Client: The site I'm interested in has a glycine near the N-terminus, with no side chain to cover its backbone. The target is a bacterial HigB family toxin from a type II toxin-antitoxin system.

Target sequence: MNIAGKNLLDEFKKKHADASKWIDNWVADVEGSTWKTPQDIKDKYRSVDFLSNNKVIFDVKGNRYRLEVVVAYNTGSVLVKRIGTHAEYDKWEN

My starting 84-residue minibinder: QFLGMDFDAYDNPDEVRDDPRAKRYFLAAIKYAMSHMEKGSGDYIIADYLYDQMLDPDADITNRELNIIKYFAKLGQRNALADQ

In silico complex, binder last:
Amino acid sequence: MNIAGKNLLDEFKKKHADASKWIDNWVADVEGSTWKTPQDIKDKYRSVDFLSNNKVIFDVKGNRYRLEVVVAYNTGSVLVKRIGTHAEYDKWEN
Amino acid sequence: QFLGMDFDAYDNPDEVRDDPRAKRYFLAAIKYAMSHMEKGSGDYIIADYLYDQMLDPDADITNRELNIIKYFAKLGQRNALADQ
């Protein structure tokens, strides 16, 4: 998958160093993956939440942070939409 | 006109940014592709994001983002040729 919007991850790692290794591993994993369906994501990330087939929420560092992405399965692309703390996630509009 | 453009000739984001004619053709082709997409789709949302990033002079476009941009520009070119 090609990741767009990685600047949000880079800025988040500066503010939240405890997420840095998880984010780096996630980026490497996604860039090395081919996601054709939502099931391909579920097979590897068992605690993900799907707002729709293409809008996915990842748990970062257990329940500490949330990563929202948009997936384009046909293009093999992932857009980082938002990343934040649990408290920030509770305020996100969908 | 973007119909005759070779979008694959651009290997890094600075080549597009430093060429205002190429930038106009990329933007026009991406917009044409978006007119053939469902507005709620992942394809549309990502294309719209990258379109705006290309307009922003301060945005730092990555090589992976350029690959996605090229995909959408070529899709728009194919759509426009098919519509002729």
């Amino acid at each position: 998958m090609n990741i767009a919007g990685k600047n949000l991850l880079d800025e988040f790692k500066k503010k939240h160093a405890d997420a840095s290794k998880w984010i780096d591993n996630w980026v490497a994993d996604v860039e090395g993956s081919t996601w054709k369906t939502p099931q391909d994501i579920k097979d590897k990330y068992r605690s993900v939440d799907f707002l729709s087939n293409n809008k996915v929420i990842f748990d970062v560092k257990g329940n500490r942070y949330r990563l929202e992405v948009v997936v384009a399965y046909n293009t093999g692309s992932v857009l980082v939409k938002r990343i934040g703390t649990h408290a920030e996630y509770d305020k996100w509009e969908n | 006109q973007f119909l005759g453009m070779d979008f694959d000739a651009y290997d890094n984001p600075d080549e597009v940014r430093d060429d205002p004619r190429a930038k106009r053709y990329f933007l026009a082709a991406i917009k044409y592709a978006m007119s053939h997409m469902e507005k709620g789709s992942g394809d549309y949302i990502i294309a719209d994001y990258l379109y705006d990033q290309m307009l922003d002079p301060d945005a730092d476009i990555t090589n992976r983002e350029l690959n996605i941009i090229k995909y959408f520009a070529k899709l728009g070119q194919r759509n426009a040729l098919a519509d002729q």

How do they meet?

Consultant: That glycine is target G5, and binder E65 hydrogen-bonds to its backbone. The binder's fourth helix runs past target N2, A4 and T75, while its third covers target V70 and L79. These structures and all effects on binding are computed, with nothing measured in an assay.

Client: If I make E65->V/I68->E, does binding suffer?

Consultant: Yes, predicted binding suffers. In the start, binder E65 rests on target A4 besides bonding to G5, and binder I68 lies against target N2 and S77. The variant has no reliable placement. Valine cannot make that hydrogen bond, and glutamate puts charge in a packed spot, so either change could be responsible.

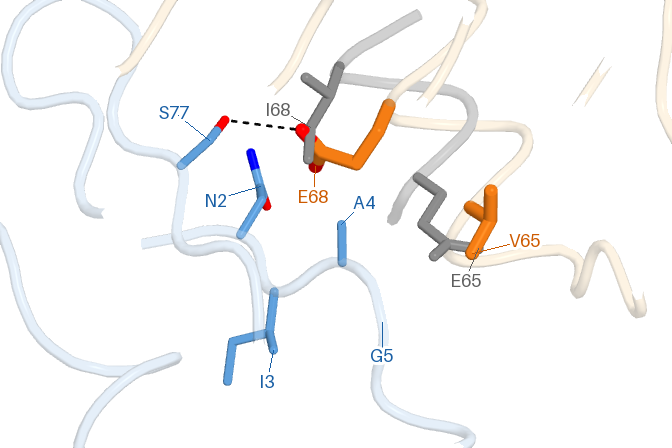
E65->V/I68->E near target N2, A4, G5 and S77, with old side chains gray, new ones orange and target residues blue. Dashes in these pictures mark polar contacts in a single prediction; the discussion ignores those that don't recur across predictions.

Client: If the binder carries Q53->R, does binding get stronger?

Consultant: No, it is expected to stay about the same. The glutamine, in the third helix, has no lasting target contact, and the longer arginine only grazes target N7.

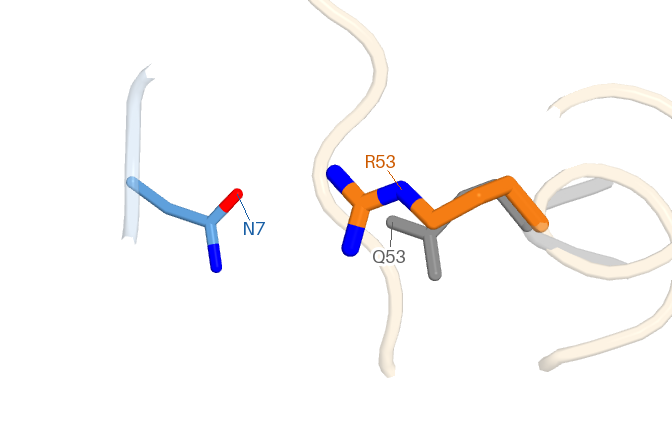
Q53->R beside target N7.

Client: True or false: R64->V outperforms the current lead, still my starting design.

Consultant: False, the two tie in the predictions. This fourth-helix arginine lies against target N2 and E31, hydrogen-bonding to the first and forming a salt bridge with the second. Valine keeps only the packing against N2, which suggests those polar links bring little net benefit.

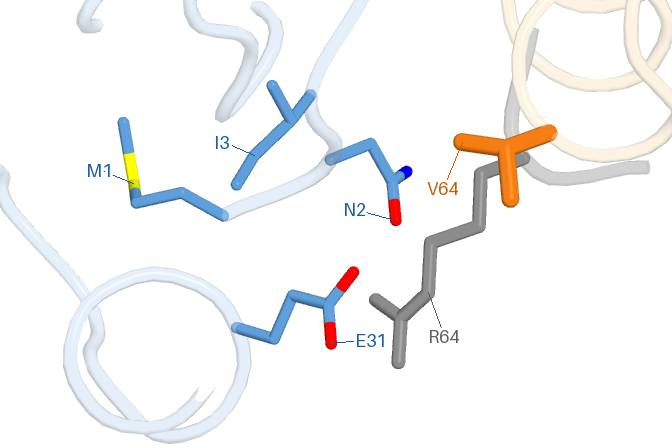
R64->V with target N2, I3 and E31.

Client: Would Q1->N/A80->L hurt binding?

Consultant: No, modelled binding holds steady. Neither the binder's first residue nor position 80 in its fourth helix engages the target, before or after. Binder R64 loses its packing against target N2, at no apparent cost.

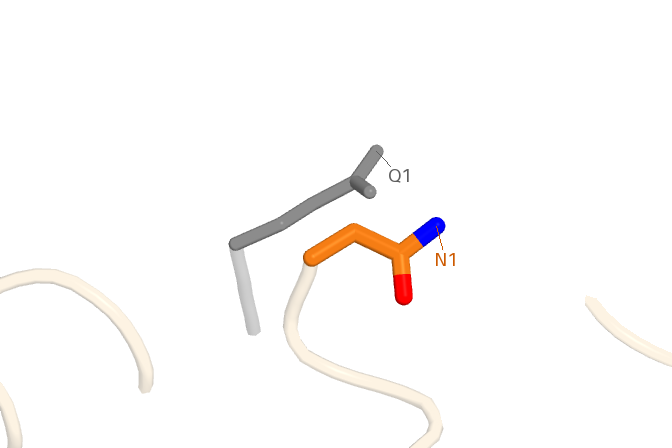
Q1->N, with no target residue near enough to draw.

Client: Would R64->E strengthen binding?

Consultant: Yes, it is predicted to, and this variant becomes the current lead. Glutamate gives up arginine's polar links to target N2 and E31 but still lies against both. It adds packing and a backbone hydrogen bond with target I3, plus a salt bridge to target K6. These gains seem to outweigh having the negative E31 nearby.

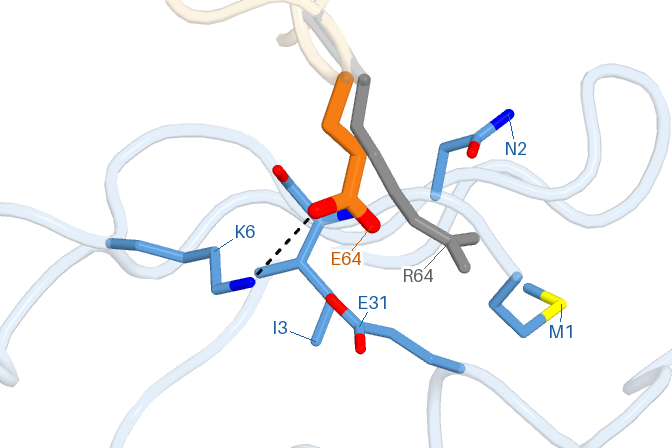
R64->E among target N2, I3, K6 and E31.

Client: True or false: adding G42->A beats the current lead.

Consultant: True, it comes out ahead in the predictions and is carried forward. In the third helix, glycine only skims target N54, V70, V71 and A72, whereas alanine settles against N54 and A72. Binder Y49 gains contact with target G5, though binder G40 loses its backbone hydrogen bond to target N54 and binder I46 leaves target V78. The methyl group may fill a small gap and steady the helix.

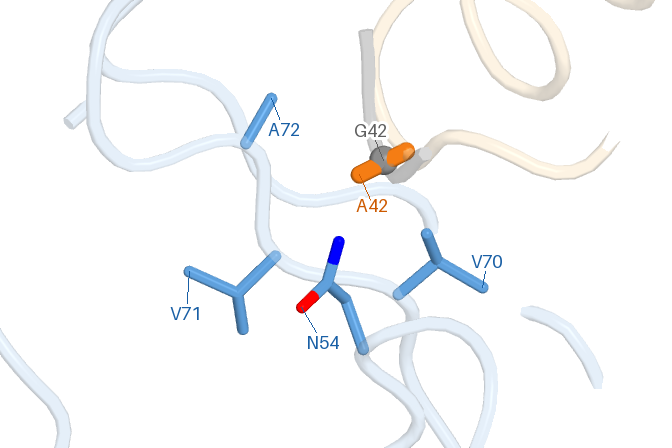
G42->A facing target N54, V70, V71 and A72.

Client: If I make I46->L, does binding weaken?

Consultant: No, computed binding is about level. This third-helix isoleucine sits on target V70, S77 and L79, while leucine only brushes target A4, A72, T75, S77 and L79. The lighter contacts don't explain the tie, though similar size and hydrophobicity may be enough.

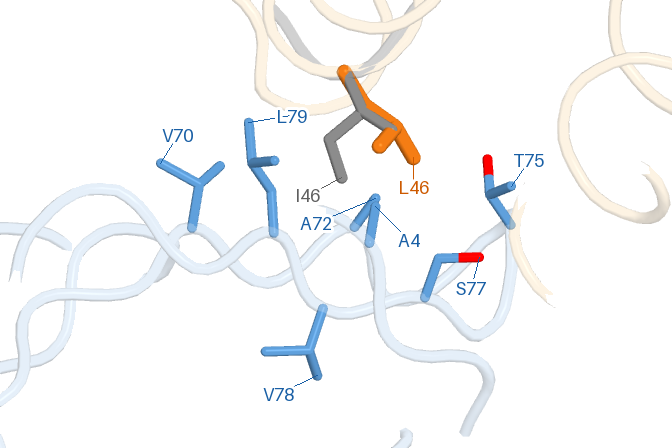
I46->L over target V70, S77 and L79.

Client: Does E65->Y give tighter binding?

Consultant: No, predicted binding is far weaker. Tyrosine keeps the contact with target A4 and the bond to the G5 backbone. Next door, however, binder E64 loses its packing against target N2 and I3 and its hydrogen bond to I3. The bulky ring probably disturbs its neighbour's fit.

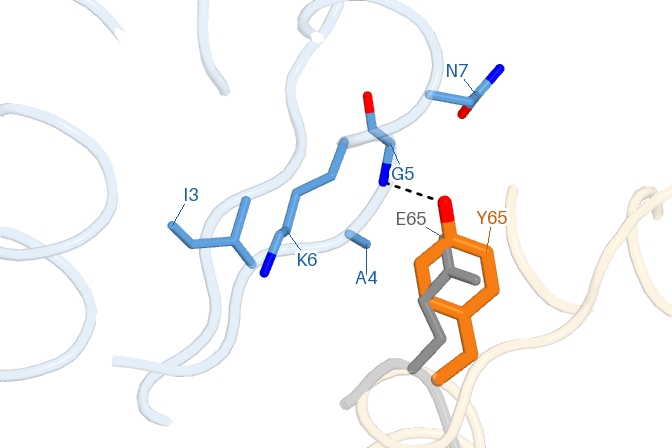
E65->Y alongside target I3, A4, G5 and K6.

Client: True or false: Y49->I outperforms the current lead.

Consultant: False, it is predicted to fall far behind. The tyrosine reaches from the third helix to target G5 and L79, and with isoleucine no dependable bound arrangement emerges. A short, branched side chain probably cannot cover the surface that a flat ring does.

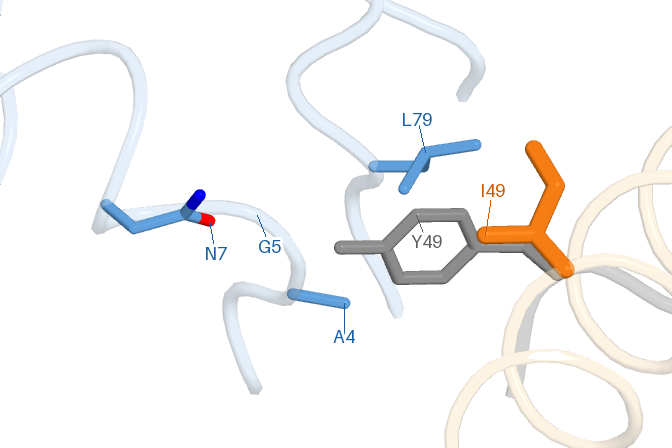
Y49->I near target A4, G5 and L79.

Client: Would binding suffer with D43->Q/I46->W?

Consultant: Yes, severely, by the predictions. In the current lead's third helix, D43 hydrogen-bonds to target T75 and I46 fits against target V70, S77 and L79. The variant cannot be placed with confidence. Tryptophan may be too large, but its effect can't be separated from losing the aspartate.

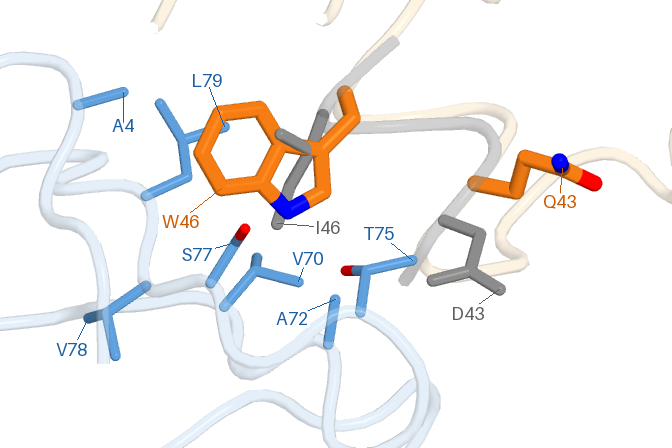
D43->Q/I46->W with target V70, T75, S77 and L79.

Client: If the binder carries Y25->A/D60->V, does it bind more strongly?

Consultant: Yes, modelled binding improves, and both changes join the current lead. Binder position 25 is in the second helix and 60 is in a loop, and neither holds a steady target contact before or after. The contacts don't explain the gain, and neither change can be credited alone.

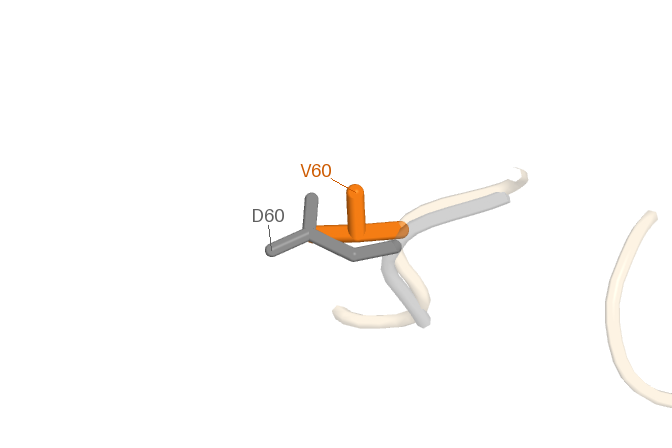
D60->V, with no target residue within drawing range.

Client: True or false: P20->K/E64->R does better than this new lead.

Consultant: False, it is expected to underperform. Binder position 20, in the second helix, stays off the interface. Arginine restores its links to target N2 and E31 but forfeits glutamate's bonds to I3 and K6. That trade is the likely cause, given the earlier comparison of these two residues alone.

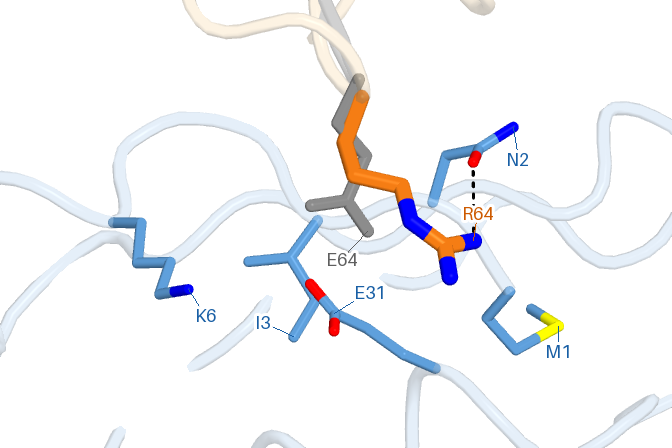
E64->R among target N2, I3, K6 and E31.

Client: If I make E65->D, is binding harmed?

Consultant: Yes, computed binding drops sharply. Aspartate still bonds to the backbone of target G5 but no longer rests on A4. Binder I46 loses its packing against target V70, as does binder E64 against target N2 and E31. New contacts, binder V60 with target N7 and binder E64 with target K6, don't compensate. The shorter side chain may shift the binder as it reaches for the glycine.

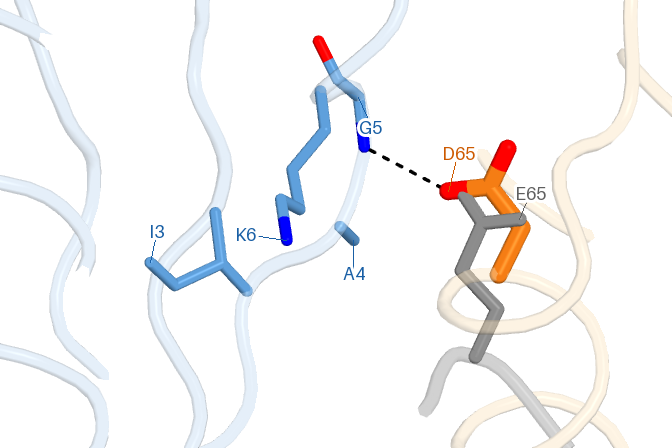
E65->D beside target I3, A4, G5 and K6.

Client: Would E64->V/E65->Y make binding stronger?

Consultant: No, it is predicted to weaken greatly. The two glutamates normally hold the target from N2 through K6, and without them the binder's placement is uncertain. The tyrosine is already very costly alone, so valine's share is unclear.

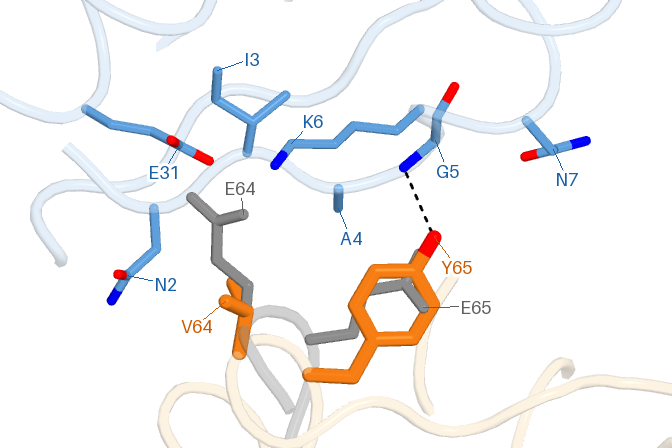
E64->V/E65->Y along target N2 through N7 and E31.

Client: True or false: L75->E improves on the current lead.

Consultant: False, the prediction is a tie. This fourth-helix position has no steady contact with the target as either residue, so the new charge presumably faces solvent.

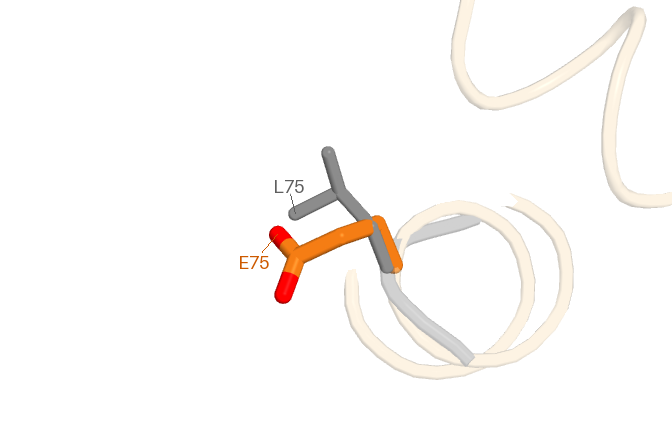
Binder change L75->E, with no target residue close enough to show.

Client: Does binding suffer with Y71->M?

Consultant: Yes, modelled binding declines. Methionine still leans on target T75 from the fourth helix, as tyrosine does, but neighbouring binder F72 loses its own contact with that threonine. The ring may help position its neighbour.

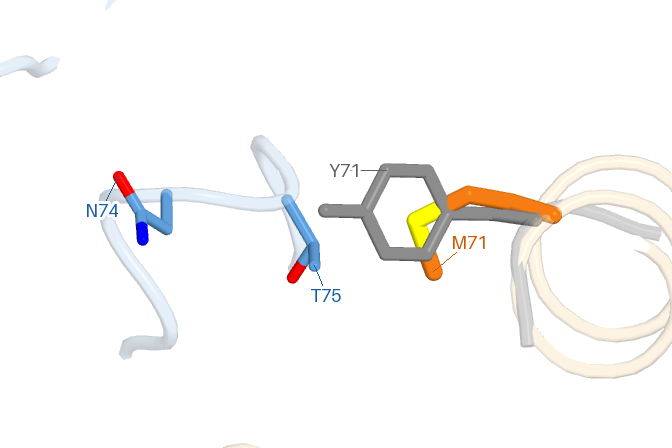
Y71->M next to target N74 and T75.

Client: If the binder carries Y49->W, does binding get stronger?

Consultant: No, it is expected to remain about the same. Tryptophan covers target A4, G5 and L79, just as tyrosine does in the current lead. Set beside the isoleucine result, this suggests a broad aromatic face is what matters.

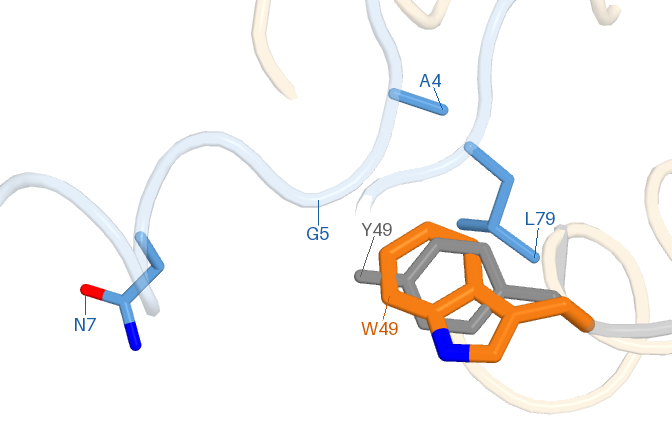
Y49->W over target A4, G5 and L79.

Client: True or false: Y71->H outperforms the current lead.

Consultant: False, their computed binding is similar. Histidine keeps the contact with target T75 and, unlike methionine, leaves binder F72's contact intact. A smaller ring apparently suffices.

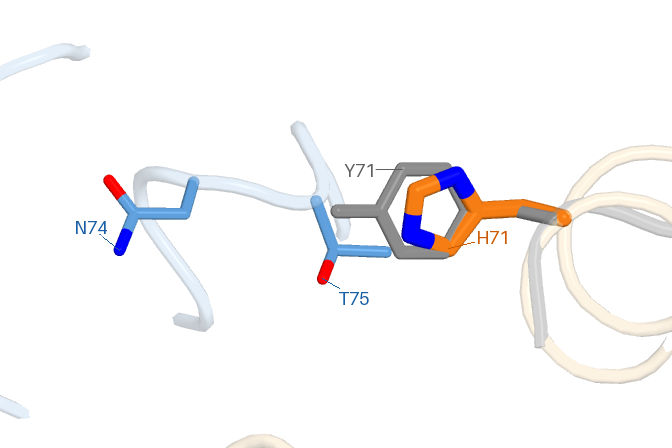
Y71->H next to target N74 and T75.

Client: Would E64->N cost any binding?

Consultant: Yes, predicted binding falls. Asparagine touches only target N2, losing the backbone bond to I3, the salt bridge with K6 and the packing against I3 and E31. It probably lacks both the reach and the charge for this spot.

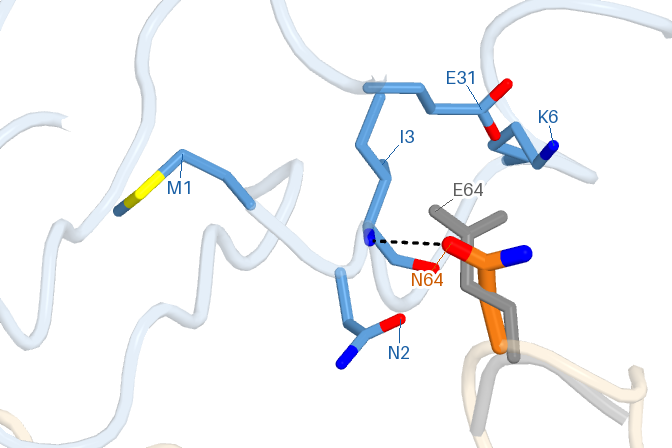
E64->N with target N2, I3, K6 and E31.

Client: Which design is best overall?

Consultant: The one carrying Y25->A/G42->A/D60->V/R64->E. It is predicted to bind far better than the start, and its interface is modelled with confidence.

Its sequence: QFLGMDFDAYDNPDEVRDDPRAKRAFLAAIKYAMSHMEKGSADYIIADYLYDQMLDPDAVITNEELNIIKYFAKLGQRNALADQ

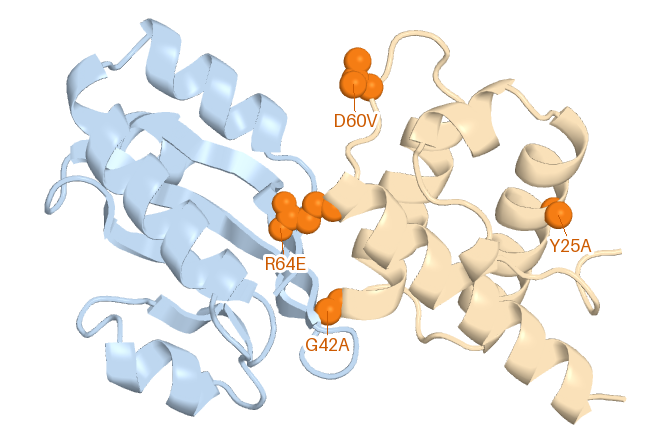
The whole final complex, with the target pale blue, the binder pale orange and side chains that differ from the start as orange spheres.

Client: So what does this target want from a binder?

Consultant: The predictions favor two adjacent glutamates on the fourth helix, gripping the target's N-terminal stretch. Binder E64 reaches the backbone of target I3 and the charge of K6, while binder E65 rests on target A4 and bonds to the G5 backbone. Arginine and asparagine do less well at 64, and either aspartate or tyrosine at 65 is very costly.

On the third helix, they favor alanine over glycine at 42, isoleucine or leucine at 46, and tyrosine or tryptophan at 49, where isoleucine should be avoided. Binder position 71 prefers a ring against target T75, with tyrosine or histidine ahead of methionine.

Binder D43, I45, I68 and F72 complete the interface, though no variant changes any of them alone. The paired changes that put glutamate at 68 or tryptophan at 46 fare poorly, so be wary of charge or bulk in those packed positions. Away from the interface, the predictions favor keeping binder A25 and V60 together, for reasons the contacts don't reveal.